Mutating a nanobody against a YbjN domain-containing protein

The target is a YbjN domain-containing protein from Vogesella: MKQHLLAALAGFALLAPLAQAADTLVDAGNPKALYELARGFGSAELGTSEKGNPKIKGRMEGMGYTIFFLQCENGKKCRDVQFSAGWEGYDINQAQINDWNRRKNYSKAYLDEVNDPILEMDVVMNPGISTAAFERAFNLWKLALKDFRKQVLKVED

The starting nanobody, numbered sequentially along its chain, is: QVQLQESGGGLVQPGGSLRLSCAASGSTYGINKMGWYRQAPGKQREQVATITKGGSTNYADSVKGRFTISRDNAKNTVYLQMNSLKPEDTAVYYCNAKPSEGGQILGSSWGQGTQVTVSS

Co-folded model of the target and the binder:
Amino acid sequence: MKQHLLAALAGFALLAPLAQAADTLVDAGNPKALYELARGFGSAELGTSEKGNPKIKGRMEGMGYTIFFLQCENGKKCRDVQFSAGWEGYDINQAQINDWNRRKNYSKAYLDEVNDPILEMDVVMNPGISTAAFERAFNLWKLALKDFRKQVLKVED
Amino acid sequence: QVQLQESGGGLVQPGGSLRLSCAASGSTYGINKMGWYRQAPGKQREQVATITKGGSTNYADSVKGRFTISRDNAKNTVYLQMNSLKPEDTAVYYCNAKPSEGGQILGSSWGQGTQVTVSS
């Protein structure tokens, strides 16, 4: 009688989900895998930069963005990525940029050489991160885009 | 991918004139803003002049009244007419183009540069 209860608990332990530590790893050396993940957040197109590196051009929340692949070897074996978006036709000053950078985690903003606002978010991926971690990066990027448009560019949803 | 080809640089005496040309090709998107930038040895690259597709211009203070930027939208070509040249205008001049869509920048491309030398 008491041994049957212990066996039931052991049987329950065997049915307990083992730590699902086997989240599939993704890295920047596989642009197609990252492209397929981007398609889950909106439209995406896999292409090549002027330097011959992979890039992904995407849209989410009615806004365009690009994923640049970083630290590549002849367009391959890229280590990391950078999400990027830029706008023209806005009158944004350094104080607004500094205020954003002081208040927000994960992203950075700056004015480029022609005073256009740029929003970026780097993702360290080498030697691989879980798919879930990269999906979280997409969600953080989505929020950064939405907040930047509303709070800095002053464009309503 | 946007390709940019500059031309028109050279050696000129102070007070002389040059006309720079930059043709953009290979863009599947409109190019709203084009411009000229320059870099003298040991200095940072600086804006000289920009022009939008609609004709709005912006000039560095150091070139106002001497330089004129213009554009042929049908050819995606930007020009810089440089008059009353001074030794301080000596630099490599670079063309920049930014494909854009709906007010969002889709890229930024630079030419290889053209040398302008103003010397007596």

All structures and binding effects described here are computed predictions, and none has been measured.

The first variant changes leucine 106 to aspartate in the nanobody's third binding loop, CDR3. The starting design, our initial baseline, cannot be placed reliably on the target, so the leucine's contacts are unknown. With this mutation, binding is predicted to go down. The variant's placement is also uncertain, leaving no structural explanation.

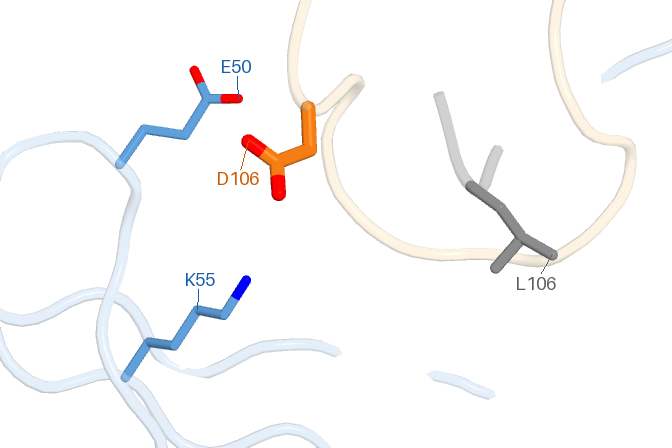
Leucine 106 to aspartate near target Glu50 and Lys55, with the old binder overlaid on the new pose (old side chain gray, new orange, target residues blue). Only one of the repeated predictions is pictured each time, with dashes for its possible hydrogen bonds; the discussion ignores those that don't recur across predictions.

The next variant combines serine 100 to threonine with glutamine 104 to asparagine, both CDR3 positions without known partners. It is predicted to perform worse than the baseline. No dependable pose emerges, and the effects of the added methyl group and the shortened amide side chain cannot be separated.

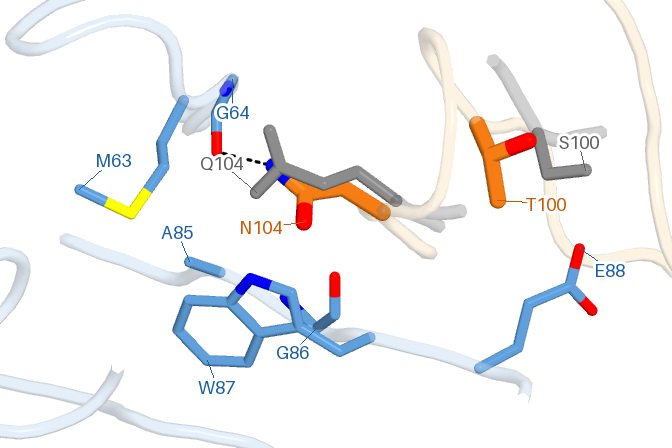
Serine 100 to threonine and glutamine 104 to asparagine, near target Met63, Gly64, Trp87 and Glu88.

Glutamine 104 to tryptophan puts a large aromatic ring into the same unplaced loop. In its presence, predicted binding appears diminished. The pose remains too uncertain to say why, and the starting design is still the baseline.

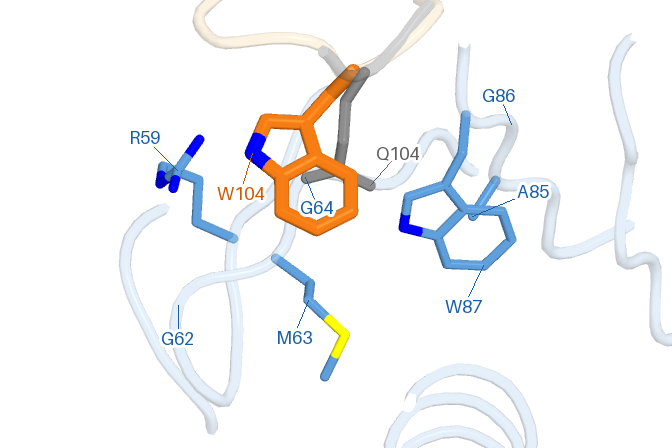
Glutamine 104 to tryptophan, near target Arg59, Met63, Gly64 and Trp87.

Asparagine 96 to histidine and glycine 103 to aspartate come together, again at CDR3 positions without assignable contacts. If both are applied, binding is expected to go up, and this variant becomes the baseline. The nanobody now has a credible pose, with His96 against target Val114. Its Asp103 pairs backbone to backbone with target Glu88, and both hydrogen-bonds to and rests against target Tyr90. Replacing a flexible glycine may steady the loop, but neither mutation can take the credit alone.

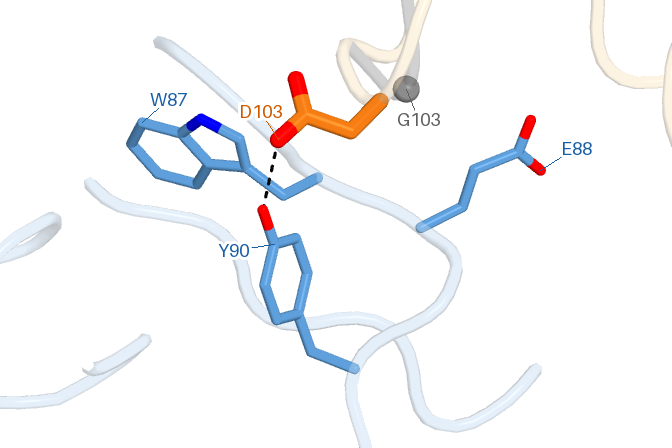
Glycine 103 to aspartate, beside target Trp87, Glu88 and Tyr90.

Aspartate 103 to asparagine is paired with glutamine 104 to asparagine. The aspartate holds target Glu88 and Tyr90, while the glutamine lies against target Met63, Gly64 and Trp87 and hydrogen-bonds to the Gly64 backbone. This variant is predicted to perform far worse than the baseline, and its pose becomes unreliable. The shorter side chain at 104 may fail to reach Gly64, though the lost charge at 103 could also matter.

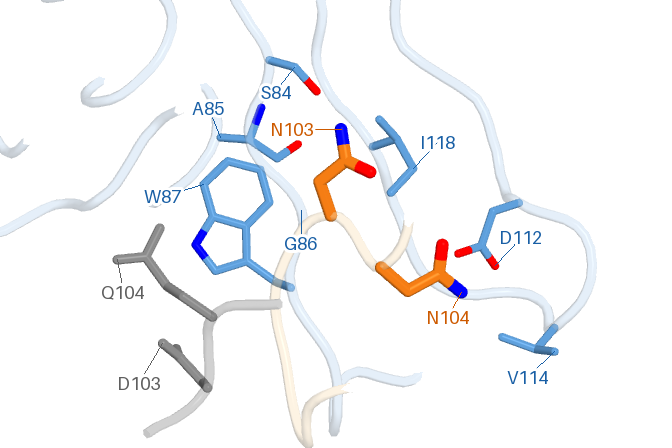
Aspartate 103 and glutamine 104 each changed to asparagine, overlaid on the earlier pose near target Gly86, Trp87, Asp112 and Ile118.

Also in CDR3, serine 100 to asparagine accompanies serine 109 to arginine. Ser100 hydrogen-bonds to target Glu88, whereas Ser109 only grazes target Glu50. Modelled binding appears diminished, with no trustworthy pose. Disturbing the serine's bond to Glu88 is one possible cause, but the bulky arginine is another.

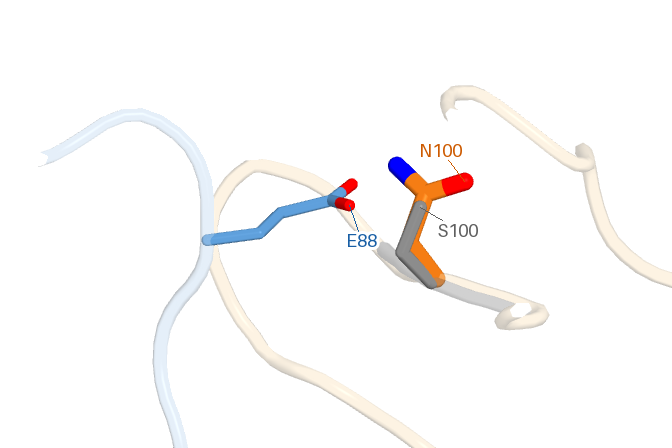
Serine 100 to asparagine, beside target Glu88.

Lysine 33 to arginine alters a residue in the first binding loop, CDR1, that just reaches target Glu88 and Asp116. On this baseline, the mutation is predicted to send binding sharply down. The nanobody can no longer be placed with confidence, and the lysine's slight contacts do not explain so large a loss.

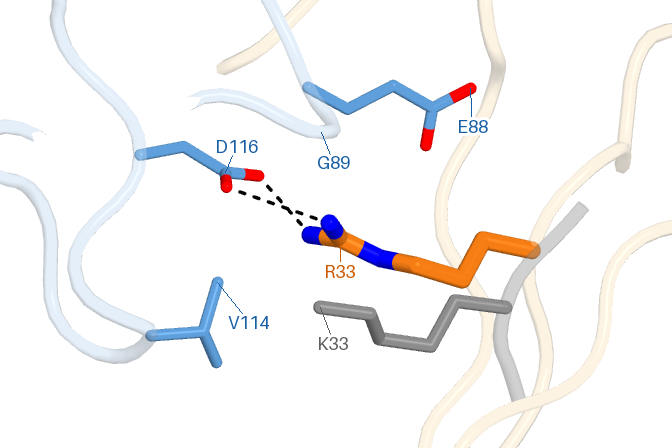
Lysine 33 to arginine, near target Glu88, Gly89, Val114 and Asp116.

Lysine 98 to arginine makes the same exchange in CDR3, where the lysine forms salt bridges with target Asp112 and Asp116. This variant is predicted to outperform the baseline and is carried forward. Arg98 keeps both bridges and also leans on target Glu88. Its broad guanidinium group probably helps it span this acidic patch.

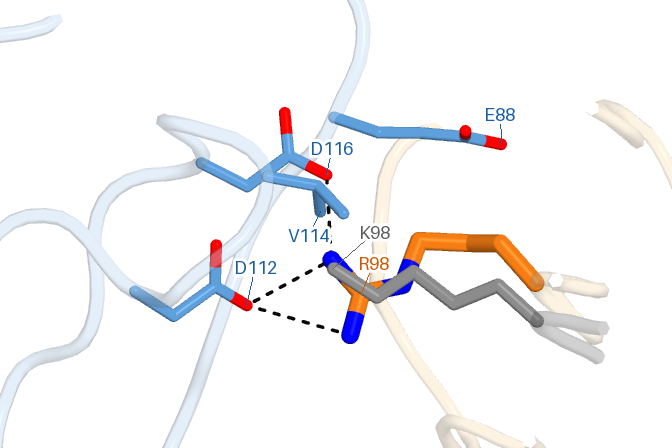
Lysine 98 to arginine, among target Glu88, Asp112, Val114 and Asp116.

Isoleucine 105 to serine replaces a CDR3 residue that pairs with the backbone of target Gly86 and nestles against Gly86, Trp87 and Glu88. With serine, predicted binding appears greatly diminished, and no reliable pose remains. A small polar side chain likely cannot supply the hydrophobic packing that supports the backbone pairing.

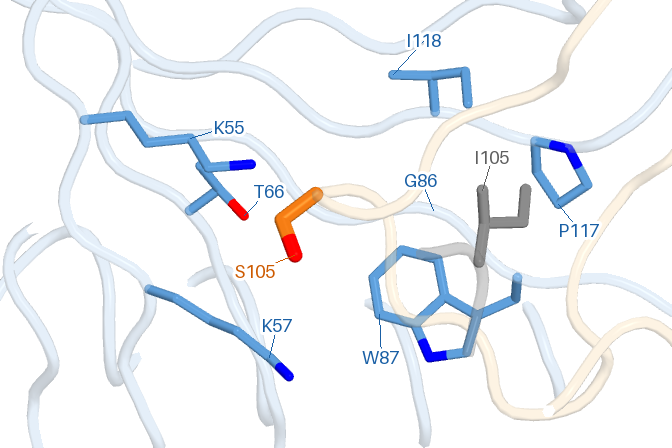
Isoleucine 105 to serine, overlaid on the earlier pose near target Gly86, Trp87, Pro117 and Ile118.

Leucine 106 to aspartate returns, now on a baseline where the leucine brushes target Lys57. Binding is expected to stay about flat, so leucine remains. The aspartate forms a salt bridge with Lys57, but nanobody Asn32 loses its contact with target Glu88. The gain and loss may cancel.

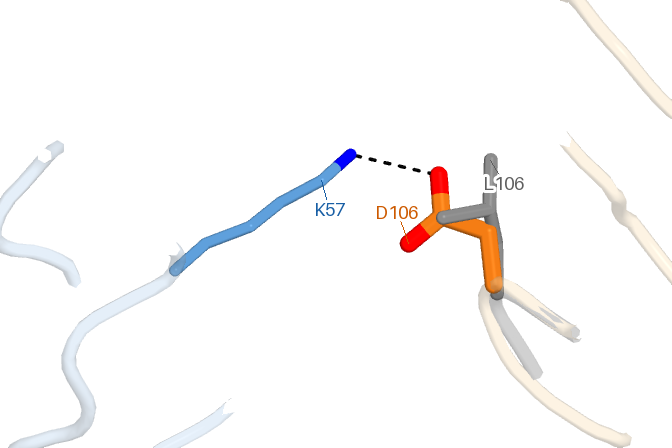
Leucine 106 to aspartate, beside target Lys57.

Isoleucine 105 to phenylalanine enlarges the side chain lying along target Gly86, Trp87 and Glu88. The variant is predicted to perform worse than the baseline. Phe105 keeps the backbone bond and the contacts with Gly86 and Trp87, but trades Glu88 for target Ile118, while nanobody Gln104 picks up target Met63. Shape therefore seems to matter here as well as hydrophobicity.

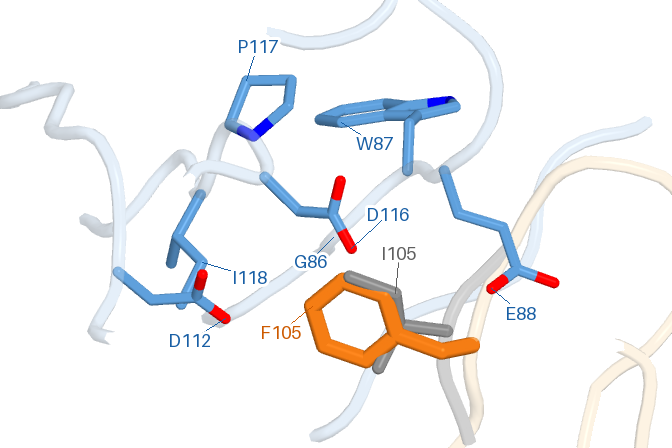
Isoleucine 105 to phenylalanine, near target Gly86, Trp87, Glu88 and Ile118.

Aspartate 103 to threonine changes the residue bonded to target Tyr90 and the Glu88 backbone. In its presence, computed binding appears diminished. Threonine preserves the backbone pairing and still touches Tyr90, but no longer hydrogen-bonds to it. This suggests that aspartate's carboxylate, a good acceptor, contributes something beyond filling space.

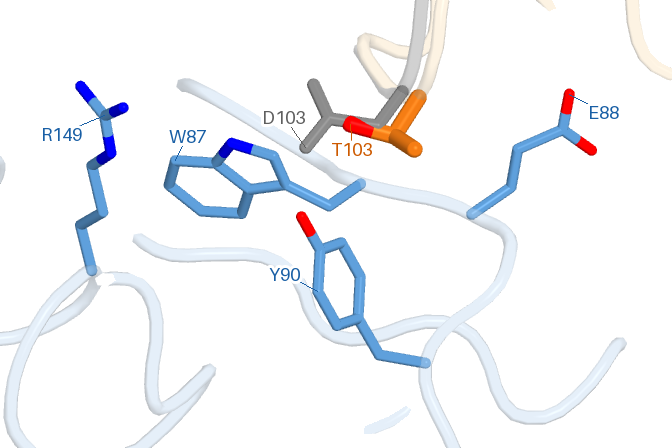
Aspartate 103 to threonine, near target Trp87, Glu88, Tyr90 and Arg149.

Lysine 33 to asparagine comes with glutamate 101 to isoleucine. Lys33 lightly touches target Glu88 and Asp116, and Glu101 in CDR3 makes a salt bridge with target Arg59. If both are applied, predicted binding stays roughly level, and the baseline stands. Asn33 skims Glu88, Ile101 finds no lasting partner, and nanobody Asn32 loses its Glu88 contact. The Arg59 bridge seems dispensable, unless the two mutations offset each other.

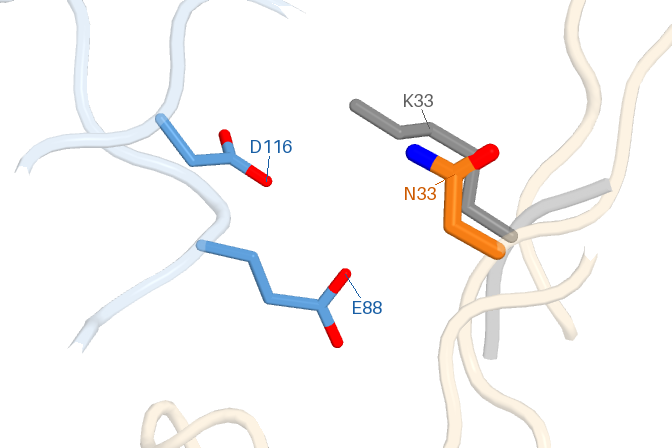
Lysine 33 to asparagine, near target Glu88 and Asp116.

Glutamine 104 to alanine and isoleucine 105 to asparagine alter neighbors that engage target Gly64 and the stretch from Gly86 to Glu88, respectively. This variant is predicted to perform far worse than the baseline and has no dependable pose. A polar residue at 105 could be enough to cause this, as serine suggests, so the cost of the alanine is unknown.

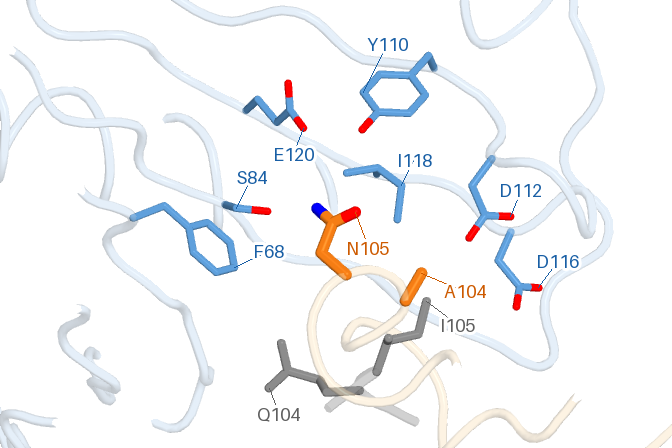
Glutamine 104 to alanine and isoleucine 105 to asparagine, overlaid on the earlier pose near target Phe68, Tyr110, Asp112 and Ile118.

Leucine 106 to glycine removes a side chain whose only target contact is a glancing one with Lys57. Modelled binding appears severely diminished, and the placement becomes uncertain. That contact hardly explains the drop. Since aspartate is tolerated on this same baseline, glycine may instead loosen the backbone beside nanobody Ile105.

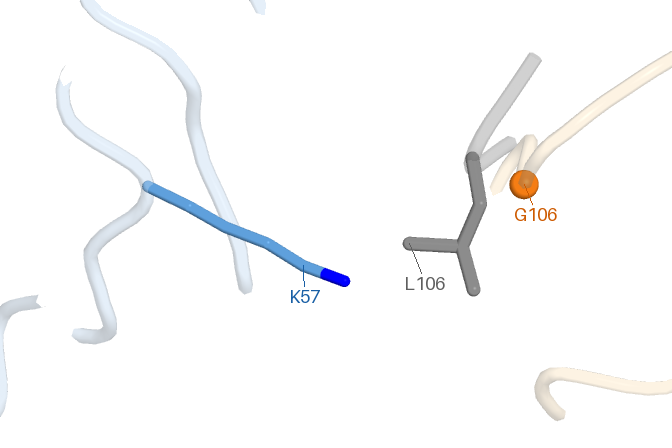
Leucine 106 to glycine, beside target Lys57.

Arginine 98 to asparagine neutralizes the residue that bridges to target Asp112 and Asp116 and touches Glu88. Binding is predicted to stay about flat, and arginine is retained. Asn98 hydrogen-bonds to Glu88 and Asp116, so positive charge seems optional here. Arginine and asparagine both engage Glu88 where lysine does not, which may be the more useful feature.

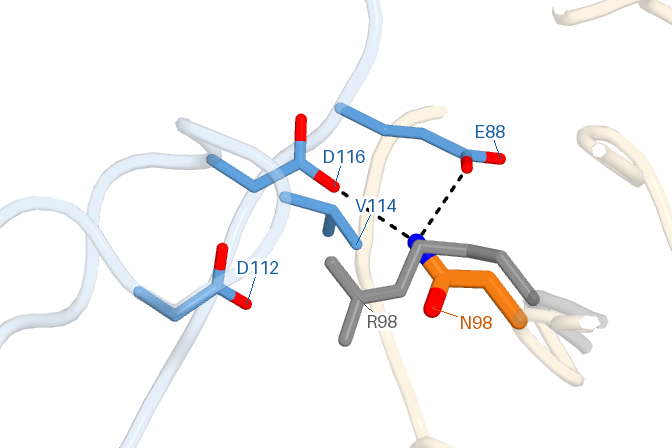
Arginine 98 to asparagine, among target Glu88, Asp112, Val114 and Asp116.

Lysine 33 to arginine is tried again, with the lysine still at the fringe of target Glu88 and Asp116. The variant is predicted to perform better than the baseline and replaces it. Arg33 forms salt bridges with both acids, plausibly through its longer reach. The earlier variant with this mutation differs only in having lysine at 98, so the effect depends on that residue, although the contacts do not reveal why.

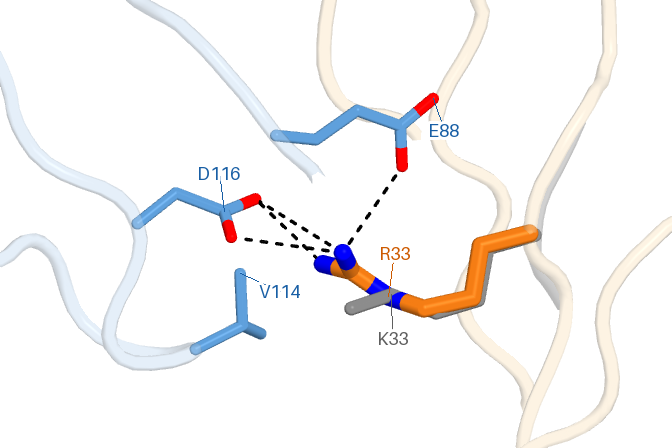
Lysine 33 to arginine, near target Glu88, Val114 and Asp116.

That variant is the best design overall and is predicted to bind far better than the start, with a confidently modelled interface. It carries lysine 33 to arginine, asparagine 96 to histidine, lysine 98 to arginine and glycine 103 to aspartate: QVQLQESGGGLVQPGGSLRLSCAASGSTYGINRMGWYRQAPGKQREQVATITKGGSTNYADSVKGRFTISRDNAKNTVYLQMNSLKPEDTAVYYCHARPSEGDQILGSSWGQGTQVTVSS

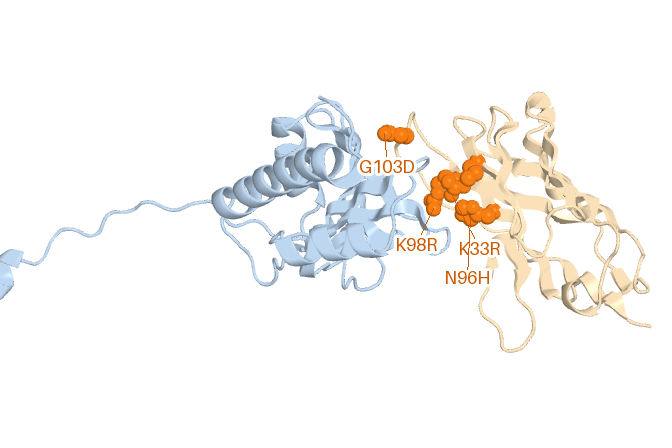
The whole final complex, with the target pale blue, the nanobody pale orange and the mutated side chains as orange spheres.

The predictions favor a binder whose CDR3 pairs with the target backbone at Gly86 and Glu88. Along that loop, they prefer aspartate at 103 to bond with target Tyr90 and the branched, hydrophobic isoleucine at 105 against target Trp87. Between them, Gln104 reaches target Gly64, though its contribution in this pose is never isolated.

They also favor hydrogen-bond donors facing the target's acidic Glu88, Asp112 and Asp116: arginines together at nanobody positions 33 and 98, supported by Asn32 and Ser100. Nearby, nanobody His96, Tyr37 and Trp110 cover target Val114, while its Arg45 pairs with target Glu113. Salt bridges to target Lys57 and Arg59 show no clear predicted benefit. The choices to avoid are a small polar residue or phenylalanine at 105, threonine at 103, glycine at 106, and arginine at 33 while 98 is still lysine.